The binder covered two stretches of the surface of chorismate mutase from Sulfuricurvum: a loop in the first half of the chain, and the last helix with the tail that follows it. Together they offered exposed nonpolar side chains, several charges and backbone available for hydrogen bonding.

Target sequence: MTSLPDIRSAIDKIDSKIIALIADRRSLVLSAAPFKDSPVGETGVRVPERITSMLLSIRLQADEKGLDPDFMEKLFSELIEHSIGLEHEEWLSLAENK

Starting nanobody sequence: QVQLVESGGGLVQAGGTLKLSCAASGSSFSILAMAWYRQAPGKQRELVASILTDGYTYYADSVKGRFTISKDNAENTLYLRMNSLKPEDTAVYYCKAVVSASGRRLGYWGQGTQVTVSS

In silico complex, binder last:
């Protein structure tokens, strides 16, 4: 990195990669909906134990990389809640129309 | 077969309140979820709120804090209480039930009830 404009350009490229990864994650979340046949248990749309496990993993990874675990948990909590809503809507839509 | 009948729509001034009802009837079935959708003129039908058989609820961001979904299991009736109504809430509101039958998820729709919010 040799200048402020060069650094800003590199950040922009990273942000584009983050957005692409979020899009990939969204596709996987939606792909889970057909496998959820009940609102309860392991195959439910919202699984609190799964959410807790994901956030713990995110905190440990953040800490390992020298990132603020509280900030990373907050960021991923927003992403996870948004994703649950998207998956729930997809789940409702997959019911065969009668 | 499941039949769904919506009621409670009408004309209301902005800031007002309405309560929609959806009565479910029919043959033996296991309801997994019930939901309210809405469709404004020229727009796609969108999910407003849903309630799972265990009572877990979901809301669209545009209605959070203003609308409340609930279900009376004894009367097999779904409700949507709409507070602080805005002109943007004007739409036909549809009830949907997702049921389990023979290992398949089936979706049934009501005929809709018109909600019109005037400024």
């Amino acid at each position: 990195m040799t200048s402020l404009p060069d650094i800003r350009s590199a950040i922009d490229k990273i942000d584009s990669k983050i957005i692409a990864l979020i899009a990939d994650r969204r596709s996987l979340v939606l792909s889970a909906a057909p496998f959820k046949d009940s609102p309860v248990g392991e195959t439910g749309v919202r699984v609190p134990e799964r959410i807790t496990s994901m956030l713990l993993s995110i905190r440990l990874q953040a800490d390992e990389k020298g990132l603020d675990p509280d900030f990373m948990e907050k960021l991923f909590s927003e992403l996870i809640e948004h994703s649950i809503g998207l998956e729930h809507e997809e789940w409702l839509s997959l019911a065969e129309n009668k | 077969q499941v039949q769904l009948v919506e009621s409670g729509g009408g004309l209301v001034q902005a800031g007002g309140t309405l309560k929609l009802s959806c009565a479910a009837s029919g043959s033996s079935f296991s309801i997994l979820a019930m939901a309210w959708y809405r469709q404004a003129p020229g727009k796609q039908r969108e999910l407003v709120a849903s309630i799972l058989t265990d009572g877990y609820t979901y809301y669209a961001d545009s209605v959070k804090g203003r609308f409340t979904i609930s279900k009376d299991n004894a009367e097999n009736t779904l409700y949507l209480r709409m507070n602080s109504l805005k002109p943007e809430d004007t739409a036909v509101y549809y009830c949907k039930a997702v049921v389990s039958a023979s290992g398949r998820r089936l979706g049934y729709w009501g005929q809709g009830t018109q909600v019109t919010v005037s400024s």

All structures and outcomes here were computed; no affinity was measured. Numbering is sequential along each chain rather than by an antibody scheme, and residues belong to the binder unless marked as the target's.

At the start, CDR2 met target Pro39, Val40, Arg46 and His88, while Leu32 of CDR1 lay against target Trp91. CDR3 ran alongside the tail, pairing its backbone with that of target Glu96 and Lys98. Each step began from the working design, the best found up to that point.

Once step 1 put tryptophan in place of Ala33 and leucine in place of Tyr58, the predicted interaction was severely undermined. Ala33 had only grazed target Trp91 and Leu92, and Tyr58 had rested on target His88. The variant could not be placed reliably, so crowding by tryptophan and loss of the tyrosine contact were only possible causes.

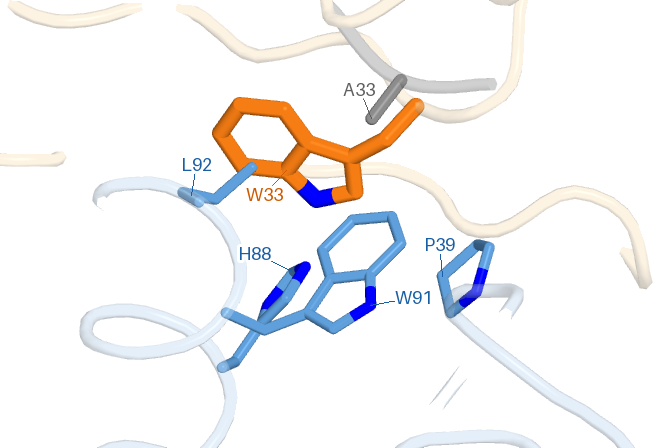
Tryptophan (orange) in place of Ala33 (gray), with target Pro39, His88, Trp91 and Leu92 (blue). Only one of the repeated predictions is pictured each time, with dashes for its possible hydrogen bonds; the text follows the consensus of the predictions, so the two can differ.

Carrying valine in place of Leu52 and threonine in place of Ser100, the binder of step 2 was predicted to attach far more firmly, and it became the working design. In CDR2, valine kept leucine's contact with target Pro39 but gave up target His88. Position 100 had no stable contact before or after, and Arg105 lost a hydrogen bond to the backbone of target Trp91. These changes did not explain the gain.

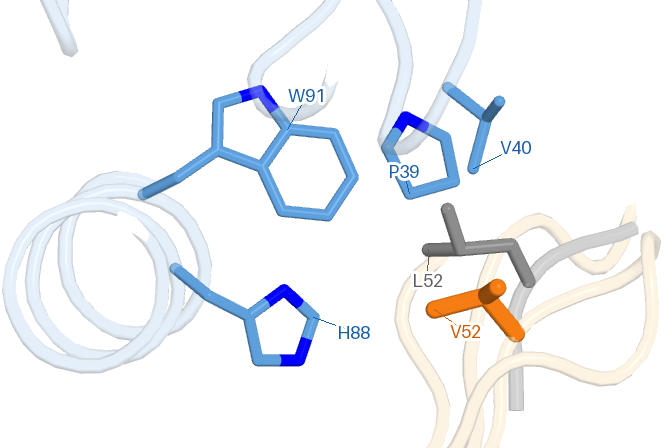
Valine in place of Leu52, with target Pro39, Val40 and His88.

In step 3, the computed verdict on isoleucine in place of Leu32, tryptophan in place of Val98 and arginine in place of Leu106 was greatly reduced binding. Leu32 had touched target Pro39 and Trp91, Val98 had nestled against target Trp91, Leu92 and Ala95, and Leu106 had lain along target Glu96 and Lys98. Tryptophan may have been too large for valine's space, but no dependable structure emerged to show it.

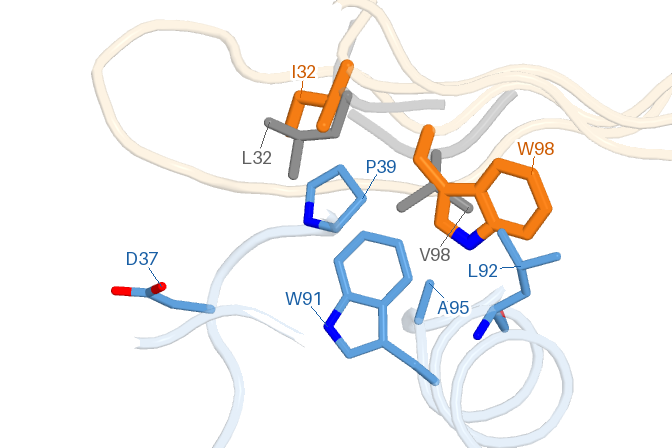
Tryptophan in place of Val98 and isoleucine in place of Leu32, overlaid on the earlier design's pose, with target Pro39, Trp91 and Leu92.

Step 4 put arginine in place of Tyr58, valine in place of Leu106 and glutamine in place of Gly107. Of the two designs, the working one was by far the better predicted binder. Tyr58 had covered target Gly85 and His88, while Leu106 and the Gly107 backbone had held the tail. Either patch could have suffered, as the variant's placement was uncertain.

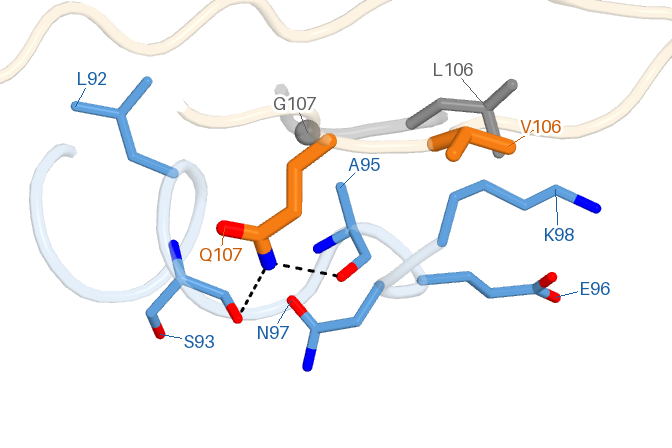
Glutamine in place of Gly107 and valine in place of Leu106, with target Ala95, Glu96 and Lys98.

With glycine in place of Tyr56 and tryptophan in place of Leu106, the variant of step 5 was predicted to associate much less readily. Tryptophan kept leucine's contacts with target Glu96 and Lys98, whereas glycine left nothing to lie against target Arg46. This suggested that the missing CDR2 ring was the costlier change.

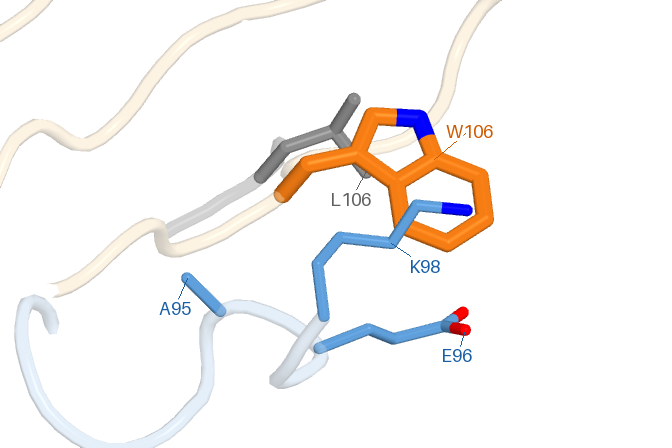
Tryptophan in place of Leu106, with target Glu96 and Lys98.

Given tyrosine in place of Leu32 and phenylalanine in place of Val98, the variant of step 6 was expected to fall far short of the working design. Position 32 lost target Pro39, and position 98 lost target Trp91. Other contacts shifted too: Tyr56 left target Arg46, and Lys96 traded its hydrogen bond to the backbone of target Leu92 for one to target Asn97. The larger rings seemed to unsettle the fit.

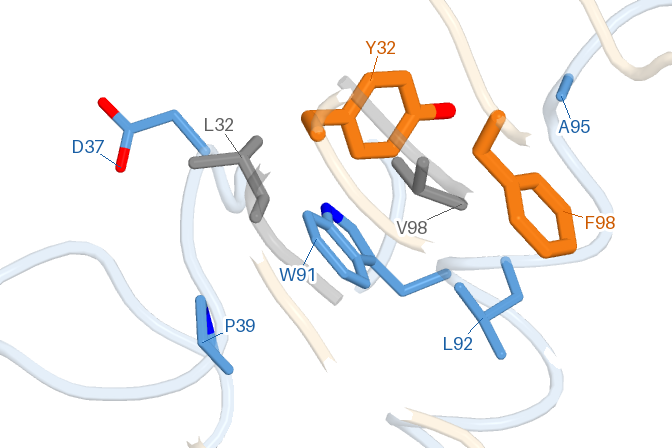
Phenylalanine in place of Val98 and tyrosine in place of Leu32, with target Pro39, Trp91 and Ala95.

Once step 7 put tryptophan in place of Ser50 and asparagine in place of Leu106, the modelled interaction was greatly weakened. The small Ser50 of CDR2 had hydrogen-bonded to target His88, a role that a bulky indole would probably fill poorly, and Leu106 had supplied nonpolar contact with the tail. The new contacts could not be established.

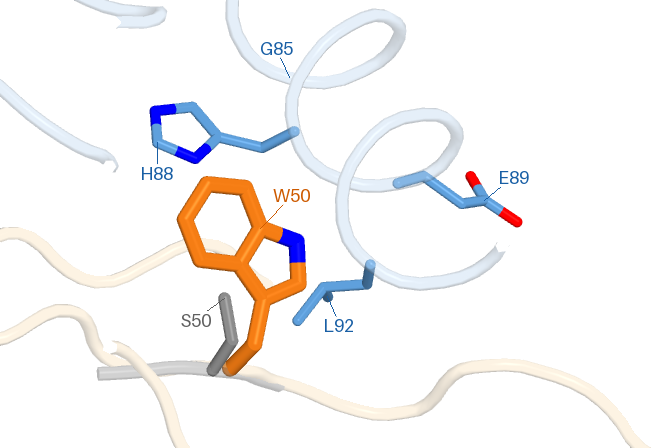
Tryptophan in place of Ser50, with target His88, Glu89 and Leu92.

Carrying serine in place of Val52, isoleucine in place of Leu106 and proline in place of Gly107, the binder of step 8 was predicted to attach far less firmly. No trustworthy arrangement was found. Proline lacks an amide hydrogen, however, and could have broken the backbone pairing with target Glu96 and Lys98, while serine offered target Pro39 less nonpolar surface.

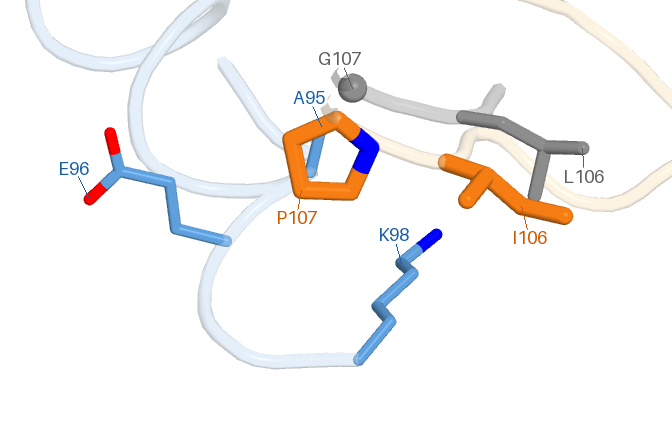
Proline in place of Gly107 and isoleucine in place of Leu106, with target Glu96 and Lys98.

In step 9, the computed verdict on tryptophan in place of Tyr56 and glutamine in place of both Arg105 and Leu106 was reduced binding. Tryptophan added target Ile84 and His88, and Gln105 gained hydrogen bonds to target Trp91 and the backbone of target Asp37. Yet positions 105 and 106 both lost hold of target Glu96, which may have outweighed those additions.

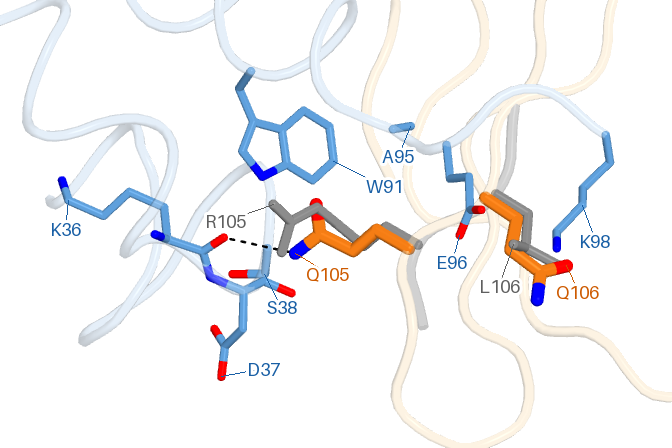
Glutamine in place of Arg105 and Leu106, with target Asp37, Trp91 and Glu96.

Step 10 put serine in place of Val52 and arginine in place of Tyr56. Between variant and working design, the prediction strongly favored the working design. Serine still touched target Pro39, but Leu32 no longer did. Arg56 reached target Val40 and Arg46, bringing two positive charges together, probably at a cost.

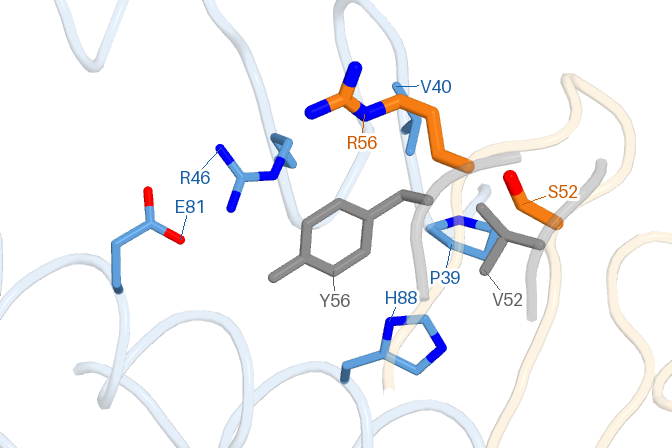
Arginine in place of Tyr56 and serine in place of Val52, with target Pro39, Val40 and Arg46.

With glycine in place of Tyr56 and tryptophan in place of Arg105, the variant of step 11 was predicted to associate far less readily. Tryptophan spread over target Lys36, Asp37, Trp91 and Ala95 but lacked arginine's hydrogen bond to the backbone of target Lys36. Glycine again abandoned target Arg46, a plausible cause shared with step 5.

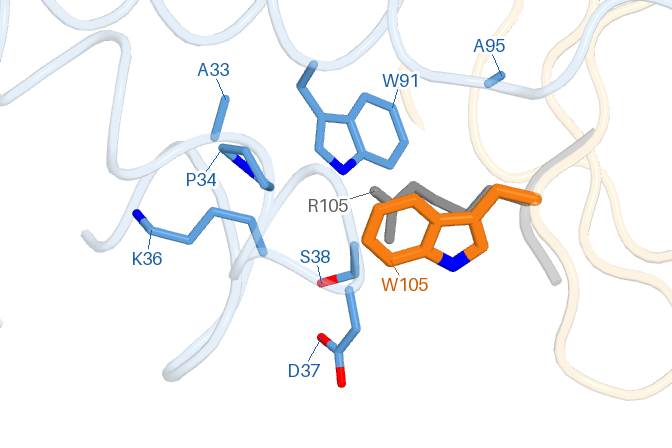
Tryptophan in place of Arg105, with target Lys36, Asp37 and Trp91.

Given glutamate in place of Met34 and alanine in place of Gly107, the variant of step 12 was expected to surpass the working design, and both substitutions were kept. Alanine preserved the backbone pairing with the tail and added contact with target Ala95. Position 34 in CDR1 made no lasting contact in either form, so the new methyl group was the likelier contributor, though it was not tested alone.

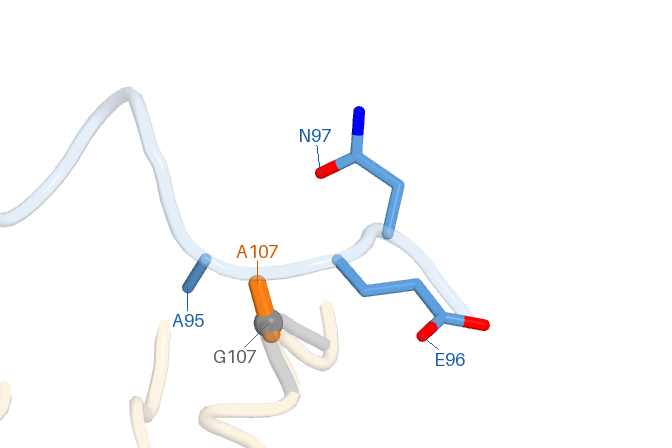
Alanine in place of Gly107, with target Ala95, Glu96 and Asn97.

Once step 13 put arginine in place of Tyr56, tyrosine in place of Arg104 and phenylalanine in place of Leu106, the predicted interaction was undermined. Phenylalanine retained leucine's partners, but Arg56 faced the like charge of target Arg46, and the salt bridge from position 104 to target Glu96 disappeared. Poorer charge matching was a reasonable inference.

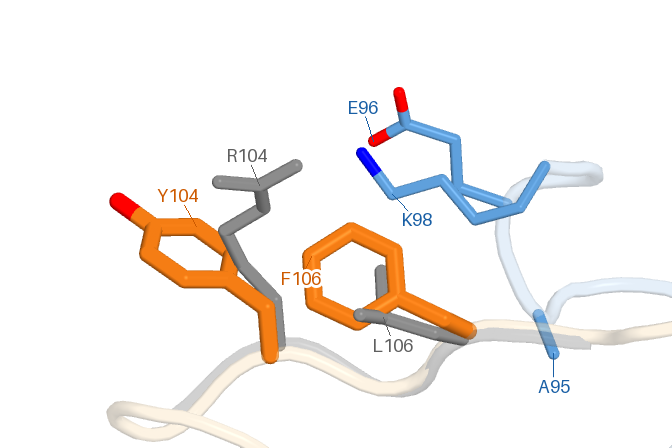
Phenylalanine in place of Leu106 and tyrosine in place of Arg104, with target Glu96 and Lys98.

Carrying glutamate in place of Asp54, isoleucine in place of Val99 and valine in place of Ala101, the binder of step 14 was predicted to attach more firmly, and it became the working design. Glutamate in CDR2 touched target Val40 as aspartate had, and neither CDR3 position engaged the target steadily. The contacts left this improvement unexplained.

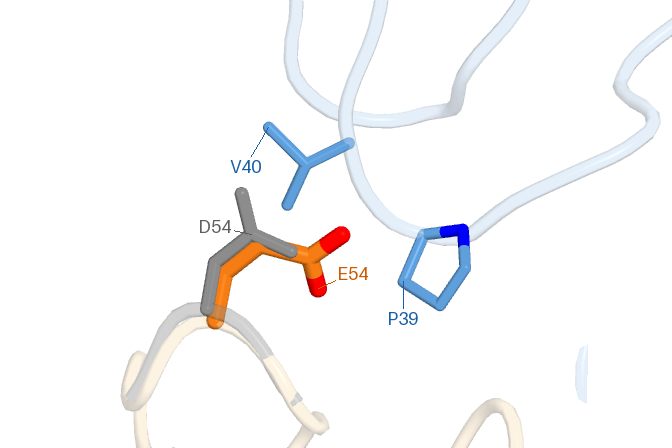
Glutamate in place of Asp54, with target Pro39 and Val40.

In step 15, the computed verdict on isoleucine in place of Val52 and asparagine in place of Tyr58 was sharply reduced binding. Isoleucine added target Val40. Asparagine kept target His88 and bonded to the backbone of target Gly85, but lost tyrosine's contact with target Ile84 and its hydrogen bond to target Arg46. The shorter side chain apparently could not span that surface.

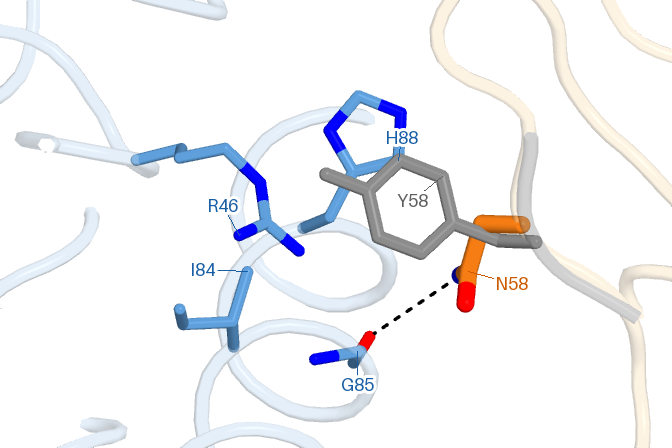
Asparagine in place of Tyr58, with target Arg46, Ile84, Gly85 and His88.

Step 16 put aspartate in place of Ser50 and asparagine in place of Leu106. Of the two designs, the working one was predicted to bind much better. Aspartate kept the hydrogen bond to target His88 and touched target Leu92, while asparagine lost target Glu96. Either a charge beside nonpolar surface or a looser hold on the tail might have been responsible.

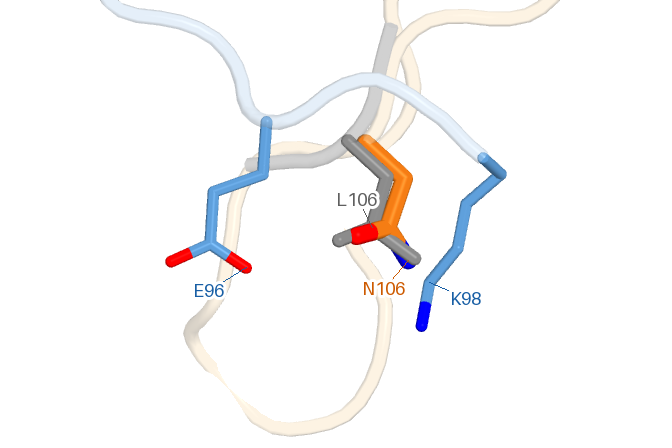
Asparagine in place of Leu106, with target Glu96 and Lys98.

With glutamate in place of Tyr56 and tryptophan in place of Tyr108, the variant of step 17 was predicted to associate much less readily. Position 108 in CDR3 stayed against target Lys98, although Ala107 lost target Ala95. Glutamate formed a salt bridge with target Arg46 but gave up tyrosine's packing against target Val40 and Arg46, suggesting that an opposite charge could not replace the ring.

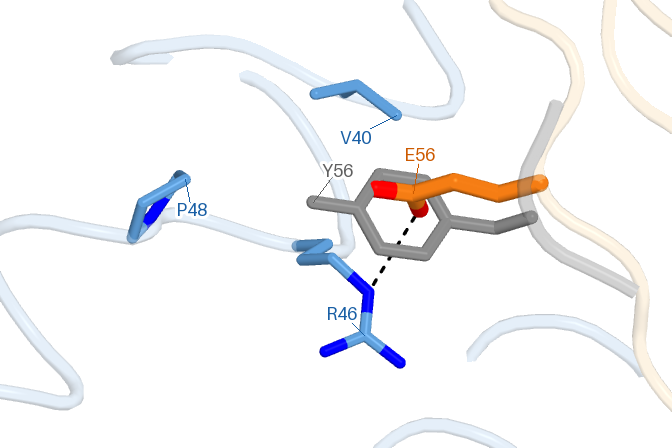
Glutamate in place of Tyr56, with target Val40 and Arg46.

Given isoleucine in place of Leu32 and tyrosine in place of Leu106, the variant of step 18 was expected roughly to equal the working design, which was retained. Isoleucine still met target Pro39 and Trp91, and tyrosine still met target Glu96 and Lys98. Target Trp91 gained contact with Ala33 as it lost Val98, perhaps an even exchange.

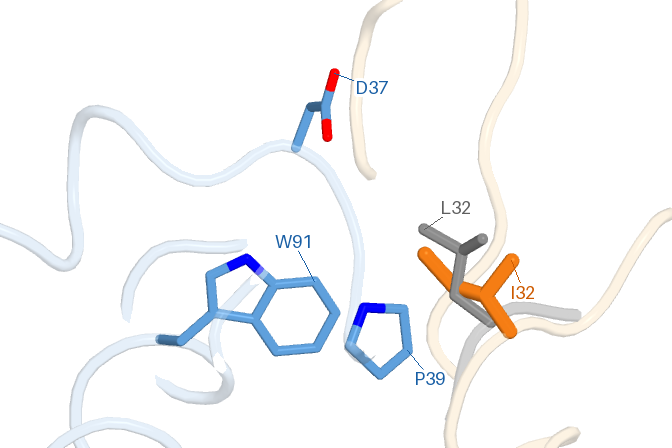
Isoleucine in place of Leu32, with target Pro39 and Trp91.

The best design overall came from step 14 and was predicted to bind far better than the start, with a confidently modelled interface. Its new residues were Glu34, Val52, Glu54, Ile99, Thr100, Val101 and Ala107.

Final sequence: QVQLVESGGGLVQAGGTLKLSCAASGSSFSILAEAWYRQAPGKQRELVASIVTEGYTYYADSVKGRFTISKDNAENTLYLRMNSLKPEDTAVYYCKAVITVSGRRLAYWGQGTQVTVSS

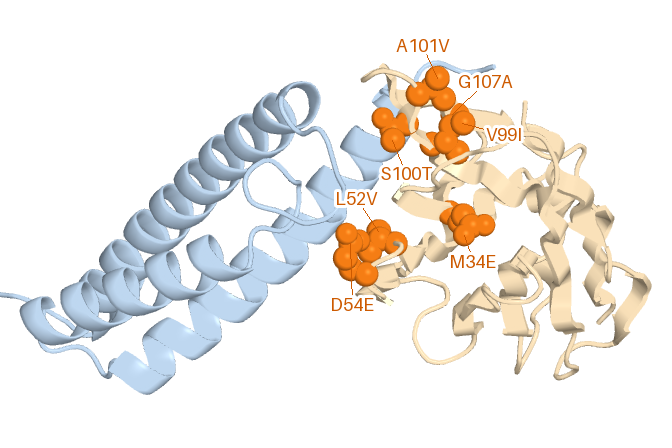
The final complex, with the target pale blue, the binder pale orange and the substituted side chains as orange spheres.

Because substitutions always came in groups, preferences at single positions remained inferences. Along the target's tail, the predictions favored a CDR3 backbone paired with target Glu96 and Lys98, a small alanine at 107, arginines at 104 and 105, and leucine at 106, where tyrosine also appeared acceptable. Around target Pro39 and Trp91, they favored modest aliphatic side chains: leucine or isoleucine at 32 and valine at 52 and 98. Facing target Arg46 and His88, they favored tyrosines at 56 and 58 and a small, neutral hydrogen-bonding residue at 50. They disfavored designs with aromatic bulk at 32, 50 or 98, glycine or either charge at 56, no ring at 58, or proline or glutamine at 107.